# Editing a minibinder against archaeal uS19

The target was the archaeal small ribosomal subunit protein uS19: MMKDKVFKFRGKTMEELTKMTNEEFALLLNSRKRRSLLRLNRHDSKKILEKVDSGKSKLRTHSRTTVITPKLVGKTIEVYNGQKFIPVKITEEMLGYYLGEFSQTRRIASHKGIGVGATKSSKNQGKK

The starting minibinder was: SREEAEEFIREMRRLLERLLERGLSEEIFDEILDRIYEFIERQDYDDEADDELQYYLSLFAEAVDRQASPRIIRRRFEEYLRAIRENQ

Structure prediction before any mutation:
């Protein structure tokens, strides 16, 4: 049975990725994401990781450019969209993206179930 | 200080125009972020101000990352600069 494939990010398995520090993971990112993780959102990223390590259930941020790191996979983070916090469940495919890409702003991007998924792009990993 | 904030805002407006003239150059975008990091680190914002500034900065960064129109990128950046001014 060889049809299952193991998720990899830049050649690393999830086991390898979750052992990395933010500094190590940043080396797998483009320069904008790396600067966001290591400088612009360093404090926010560390606060989120501390809450994850301590088992806290409420994970929230106002920063839409907080980078999704391996230890966040499987967690739900509430991301501010200008009006309210939108819960975002983190999956492996979201690694290296900004949190805000999965929290729609108040302006309507699409209507779920009405001409969205079949006709136009949806939020996905290919967005830069 | 308020004088420092106004000087920062003028500098950031000049850098923004260079960014837009140079096709959203990654080097100029990084310079803008570096100057923002330096300015914010010298301020003593409370948690509510930090949250507001992080939100508006993230809107600007998203617009640049997705290569939005110059009009949208300017609007996001001016919203951020207004938040800087209002939190002095």

All structures and binding effects here were computed, not measured, with each verdict reflecting how a structure prediction model rated the interface.

## 1. p.Ser58Asp

We began with p.Ser58Asp, which was predicted to be deleterious. In the reference, our starting design, Ser58 on binder helix 3 nestled against target Ser63, Arg64 and Thr65 and hydrogen-bonded to the Arg64 backbone. The variant could not be placed reliably. Even beside an arginine, aspartate was probably too large or too charged for this niche.

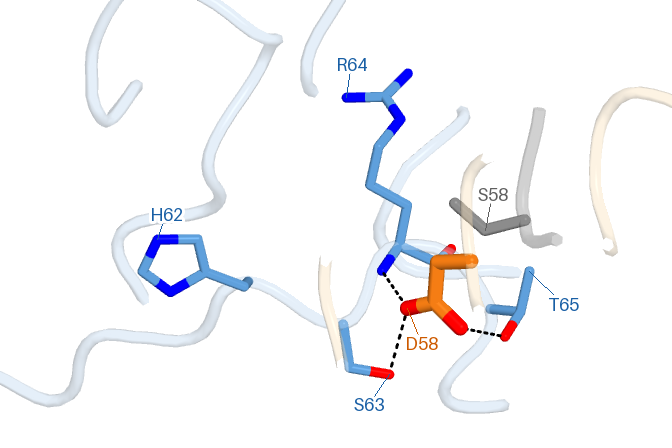
The p.Ser58Asp edit near target Ser63, Arg64 and Thr65, with the old side chain gray, the new one orange and target residues blue. Each close-up shows one of several predicted models, with close polar atoms joined by dashes; the discussion ignores those that don't recur across predictions.

## 2. p.Tyr55Arg/p.Leu57Tyr

With p.Tyr55Arg/p.Leu57Tyr, predicted affinity decreased sharply. On helix 3, Tyr55 had lain against target Arg64, Tyr80, Asn81 and Gly82, hydrogen-bonding to the Gly82 backbone, while Leu57 met target Leu40. No dependable pose remained. Charge repulsion at 55 or crowding at 57 could explain this, but the pair left them unseparated.

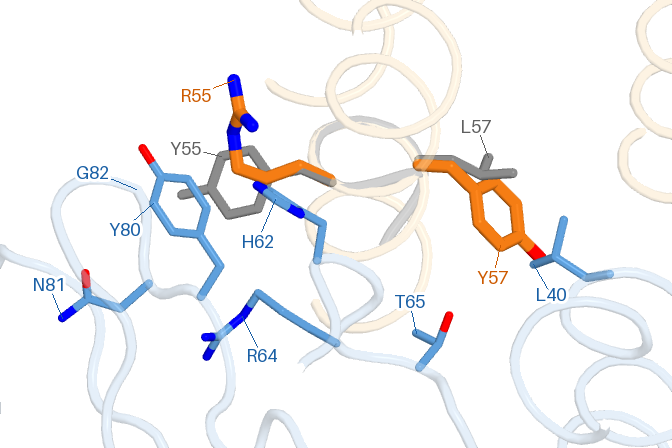
The p.Tyr55Arg/p.Leu57Tyr variant laid onto the earlier pose, near target Leu40, Arg64 and Tyr80.

## 3. p.Tyr37Phe

The p.Tyr37Phe edit was predicted to be neutral, and the reference stayed. Tyr37, on helix 2, had rested on target Arg39; phenylalanine kept that contact and also reached Leu40. In this pose, then, the hydroxyl seemed dispensable.

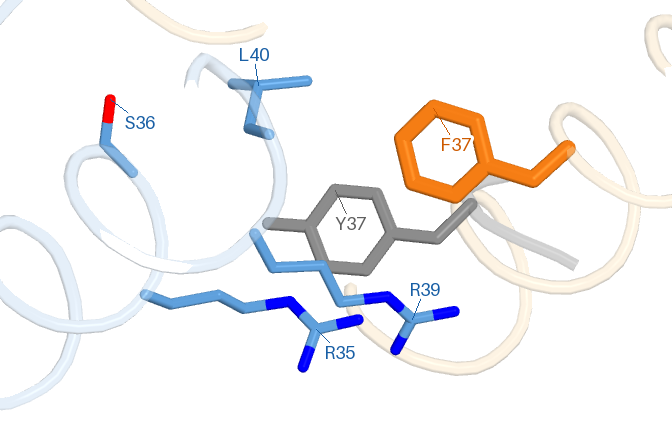
The p.Tyr37Phe edit beside target Arg39 and Leu40.

## 4. p.Glu26Gln/p.Phe29Gly

Next came p.Glu26Gln/p.Phe29Gly, far inferior by the score. Both original helix 2 residues had leaned on target Arg32, and Glu26 had hydrogen-bonded to target Ser31. The variant's placement was uncertain. It gave up a negative charge and an aromatic ring, and glycine can loosen a helix, so either edit might have been responsible.

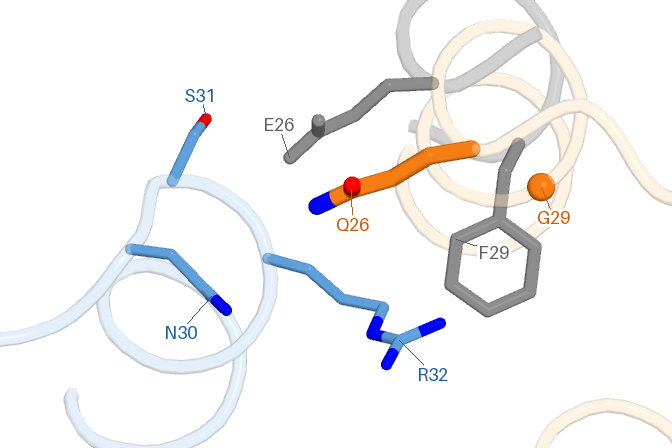
The p.Glu26Gln/p.Phe29Gly edits near target Ser31 and Arg32.

## 5. p.Leu59Phe

The p.Leu59Phe edit was predicted to be strongly deleterious. Leu59, on helix 3, had only grazed target Arg64, yet phenylalanine left the model unsure of the complex. So light a contact hardly explained the result; perhaps the leucine supported the binder's own packing.

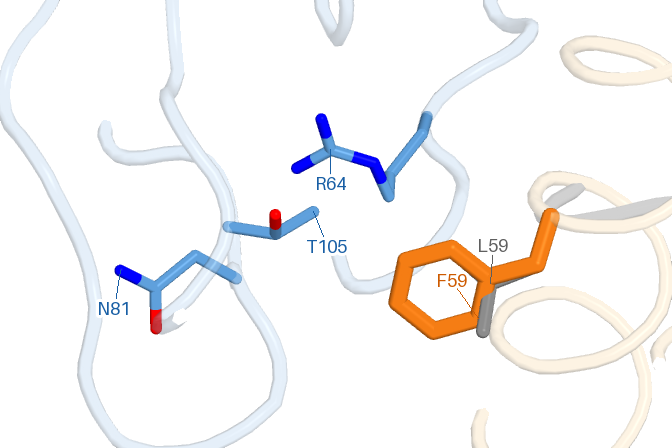
The p.Leu59Phe variant laid onto the earlier pose, near target Arg64, Asn81 and Thr105.

## 6. p.Glu26His/p.Asp51Tyr

For p.Glu26His/p.Asp51Tyr, predicted affinity decreased. Glu26 had engaged target Ser31 and Arg32, and Asp51, on helix 3, had pressed against target His62. No trustworthy pose emerged. Trading acids for rings may have suited this basic target poorly, though neither edit could be singled out.

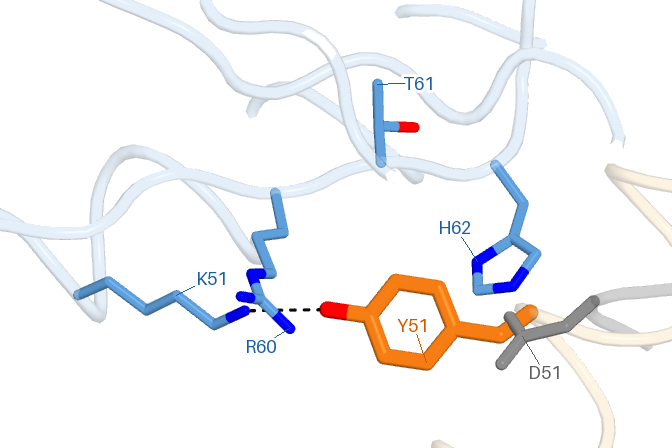
The p.Asp51Tyr edit near target Thr61 and His62.

## 7. p.Asp51Gly

The p.Asp51Gly variant was superior by the score and became the reference. Where aspartate had pressed on target His62, glycine scarcely brushed it, and binder Leu24 lost its backbone hydrogen bond to target Arg32. Why would less contact help? Possibly removing the side chain let the helix settle more comfortably beside His62.

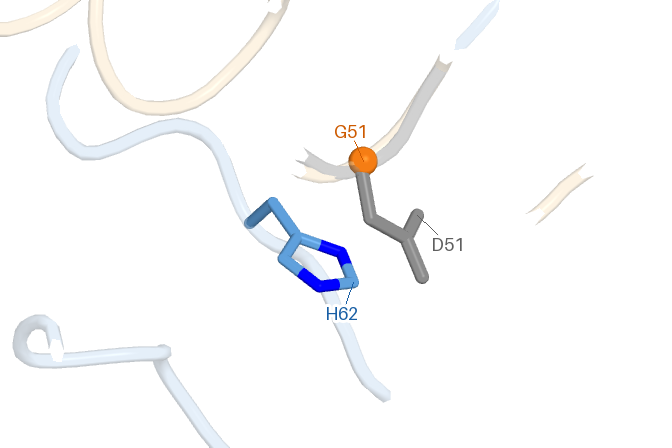
The p.Asp51Gly edit beside target His62, with the old binder laid onto the new pose.

## 8. p.Asp47Glu/p.Arg76Glu

The pair p.Asp47Glu/p.Arg76Glu was predicted to be beneficial, and both edits were carried forward. Position 47, on helix 3, made no lasting target contact before or after. Neither had Arg76, on helix 4, but Glu76 formed a salt bridge with target Arg107. The pose shifted, and binder Asp65 lost a bridge to target Arg32. The charge reversal was the likelier contributor, although it was never tested alone.

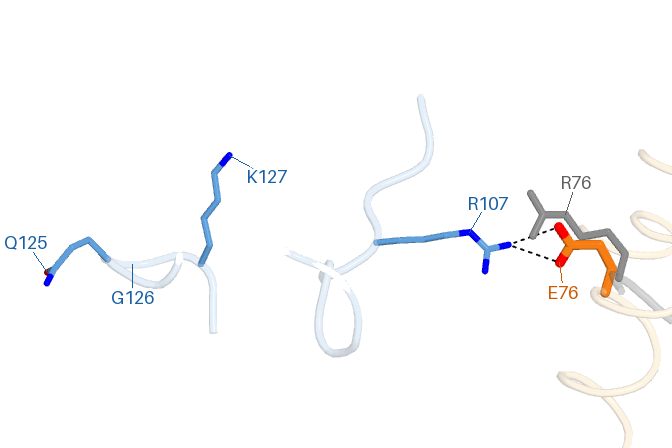
The p.Arg76Glu edit near target Arg107 and Lys127.

## 9. p.Leu59Asp

Predicted affinity decreased steeply with p.Leu59Asp. Leu59 had sat at the fringe of target Arg64, Thr105 and Arg107, so an acid might have looked attractive, but no reliable pose was found. As phenylalanine had also fared badly, the position seemed to need both leucine's shape and its hydrophobicity.

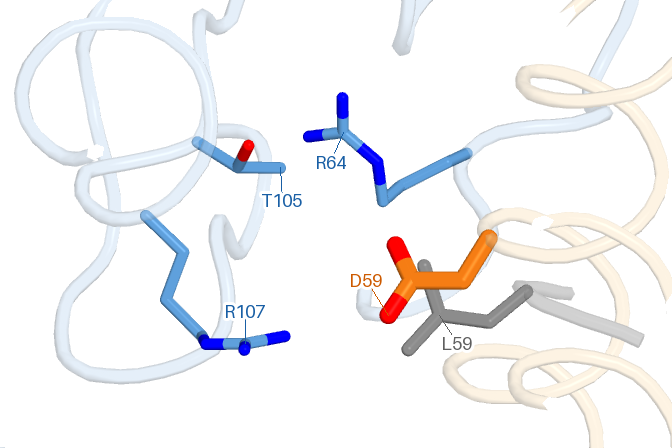
The p.Leu59Asp edit near target Arg64, Thr105 and Arg107.

## 10. p.Gln67Met

The p.Gln67Met variant was markedly inferior by the score. Gln67, in a binder loop, had no consistent partner, whereas methionine lay against target Arg32. The pose moved, and binder Asp65 gained a hydrogen bond to target Tyr98. However, Tyr55 left target His62, and Ser58 left target Ser63 and Thr65. New peripheral contacts apparently came at the expense of central ones.

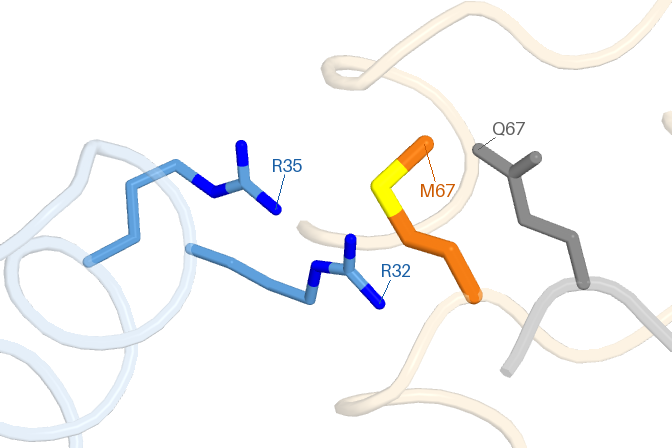
The p.Gln67Met edit near target Arg32 and Arg35, with the old binder laid onto the new pose.

## 11. p.Gly51Asp

Restoring aspartate with p.Gly51Asp was predicted to be deleterious. The side chain again pressed on target His62, the pose shifted, and binder Glu76 lost its salt bridge to target Arg107. Glycine had now been preferred in two backgrounds, supporting the idea that this spot needed room.

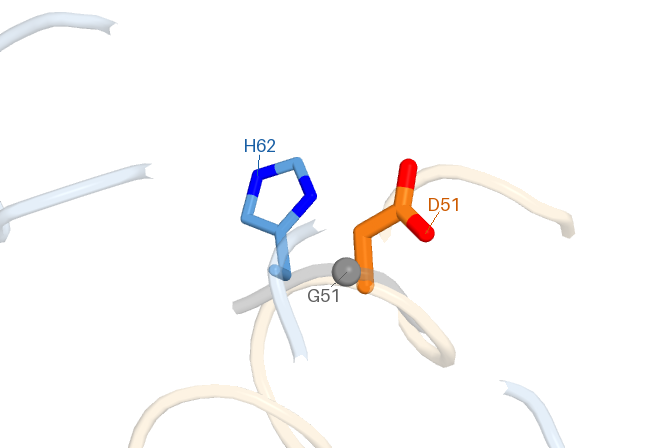
The p.Gly51Asp edit beside target His62.

## 12. p.Tyr55Leu

With p.Tyr55Leu, predicted affinity decreased greatly. Tyr55 had spanned target His62, Arg64, Tyr80, Asn81 and Gly82, now hydrogen-bonding to the Asn81 backbone. Leucine reached only Arg64 and Thr105. In the altered pose, binder Tyr37 and Gln54 gained contacts, but Ser58 left target Ser63 and Thr65, and its hydrogen bond to Arg64 no longer went to the backbone. Hydrophobicity alone apparently could not replace tyrosine's ring and hydroxyl.

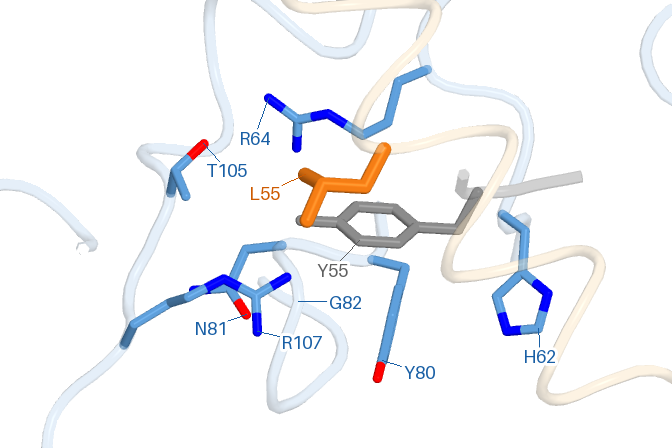
The p.Tyr55Leu edit among target His62, Arg64, Tyr80, Asn81 and Thr105.

## 13. p.Leu59Phe

Tried on the updated reference, p.Leu59Phe was again far inferior by the score. This time we could see the ring lying against target Arg107, which leucine had only skimmed. The binder shifted, Tyr55 lost target His62, and Ser58 lost both target Ser63 and its hydrogen bond to the Arg64 backbone. The extra bulk seemed to unseat helix 3.

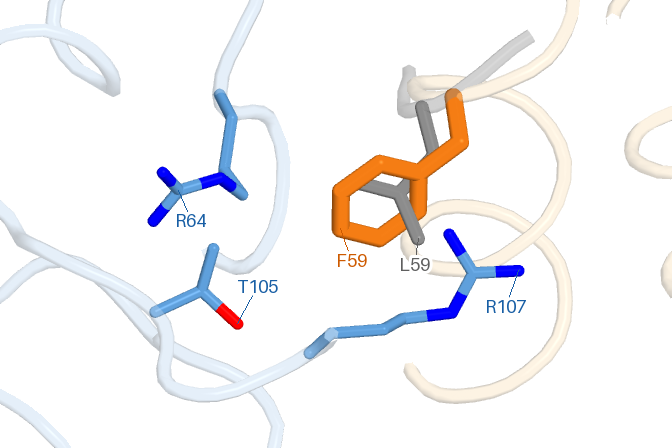
The p.Leu59Phe edit near target Arg64, Thr105 and Arg107.

## 14. p.Tyr55Asn/p.Glu62Trp

The combination p.Tyr55Asn/p.Glu62Trp was predicted to be highly deleterious. Beside Tyr55 on helix 3, Glu62 had lain along target Arg64 and formed a salt bridge with it. With both the tyrosine and the acid gone, the model could not settle on a pose. The cost of losing Glu62 itself remained unknown.

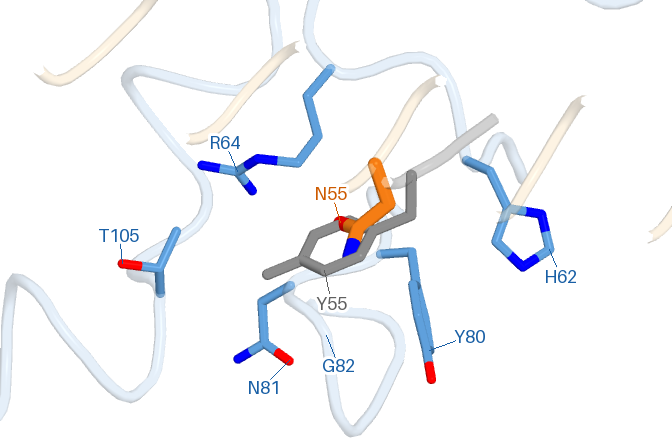
The p.Tyr55Asn edit near target Arg64, Tyr80 and Asn81.

## 15. p.Tyr55Ser

For p.Tyr55Ser, predicted affinity decreased drastically, and no credible pose was obtained. Serine retained a hydroxyl but was presumably too short to reach the target's Asn81 backbone or cover His62, Arg64 and Tyr80. Together with the leucine result, this suggested that the site needed a large ring with a polar tip.

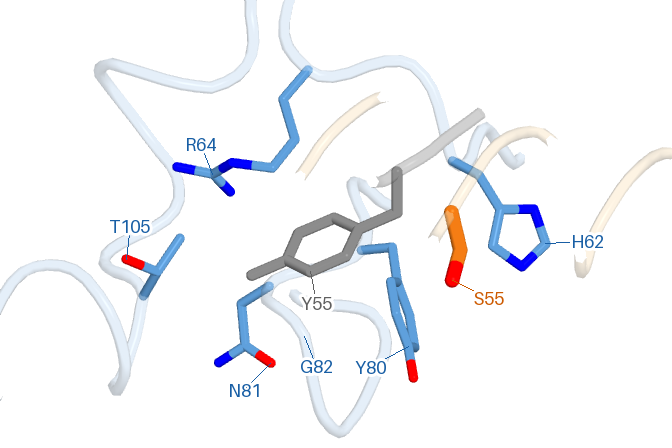
The p.Tyr55Ser edit near target His62, Arg64, Tyr80 and Asn81.

## 16. p.Ala61Glu

The p.Ala61Glu edit was predicted to be beneficial and was kept. Ala61, on helix 3, had hardly reached target Thr65. Glutamate lay against that residue, hydrogen-bonded to it and formed a salt bridge with target Arg42. As the pose adjusted, binder Asp50 gained a hydrogen bond to target His43, and Asp65 regained its bridge to target Arg32. Length and charge probably both helped.

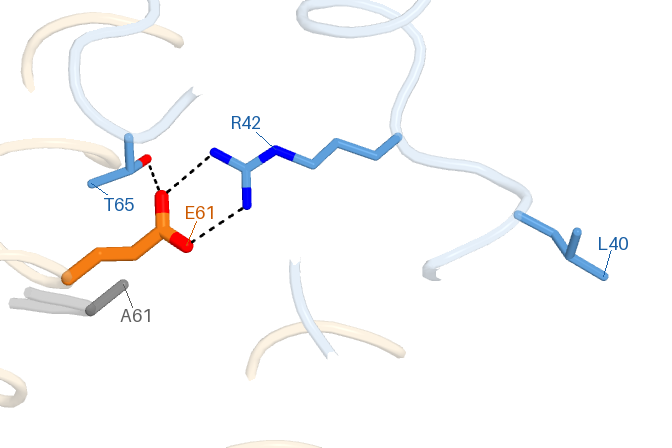
The p.Ala61Glu edit near target Arg42 and Thr65.

## What this target wants from a binder

The best design carried p.Asp47Glu/p.Asp51Gly/p.Ala61Glu/p.Arg76Glu and was far superior to the start by the score, with a confidently predicted interface.

Its sequence was: SREEAEEFIREMRRLLERLLERGLSEEIFDEILDRIYEFIERQDYDEEADGELQYYLSLFEEAVDRQASPRIIRREFEEYLRAIRENQ

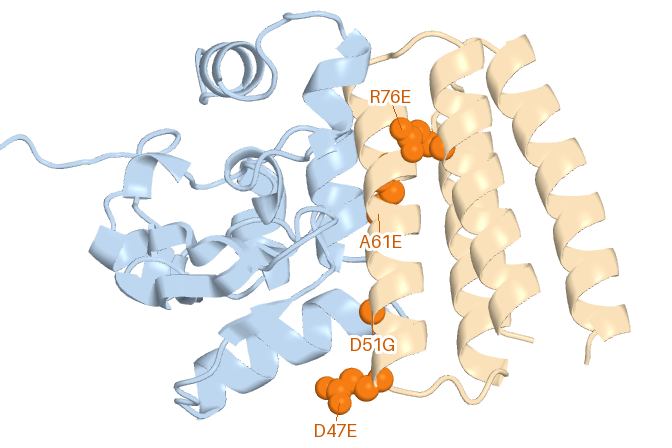
The final complex, with the target pale blue, the binder pale orange and side chains that differ from the start as orange spheres.

At the center, the predictions favored keeping binder helix 3 seated: tyrosine at 55 against target His62, Arg64 and Tyr80 through Gly82, a small serine at 58 bonding to the Arg64 backbone, leucine at 59, and glycine at 51 beside His62. On helix 2, either tyrosine or phenylalanine served at 37 against target Arg39, though that comparison preceded the final pose, where Tyr37 hydrogen-bonded to target Asp44.

Around that center, they favored acids within reach of the target's arginines: binder Glu61 for Arg42 and, less certainly, Glu76 for Arg107. In the final model, binder Glu26, Asp30, Asp34 and Asp65 also paired with the target's Arg32, Arg35 and Arg39 patch, Glu62 with Arg64, and Glu79 with Arg107, while Phe29 rested on Arg32. None of these supporting residues was tested alone.

The predictions argued against replacing Tyr55, adding bulk at 59, or putting methionine at 67. Nor was negative charge welcome everywhere, since aspartate was disfavored at 51, 58 and 59. A new contact tended to pay off only when the central ones largely held.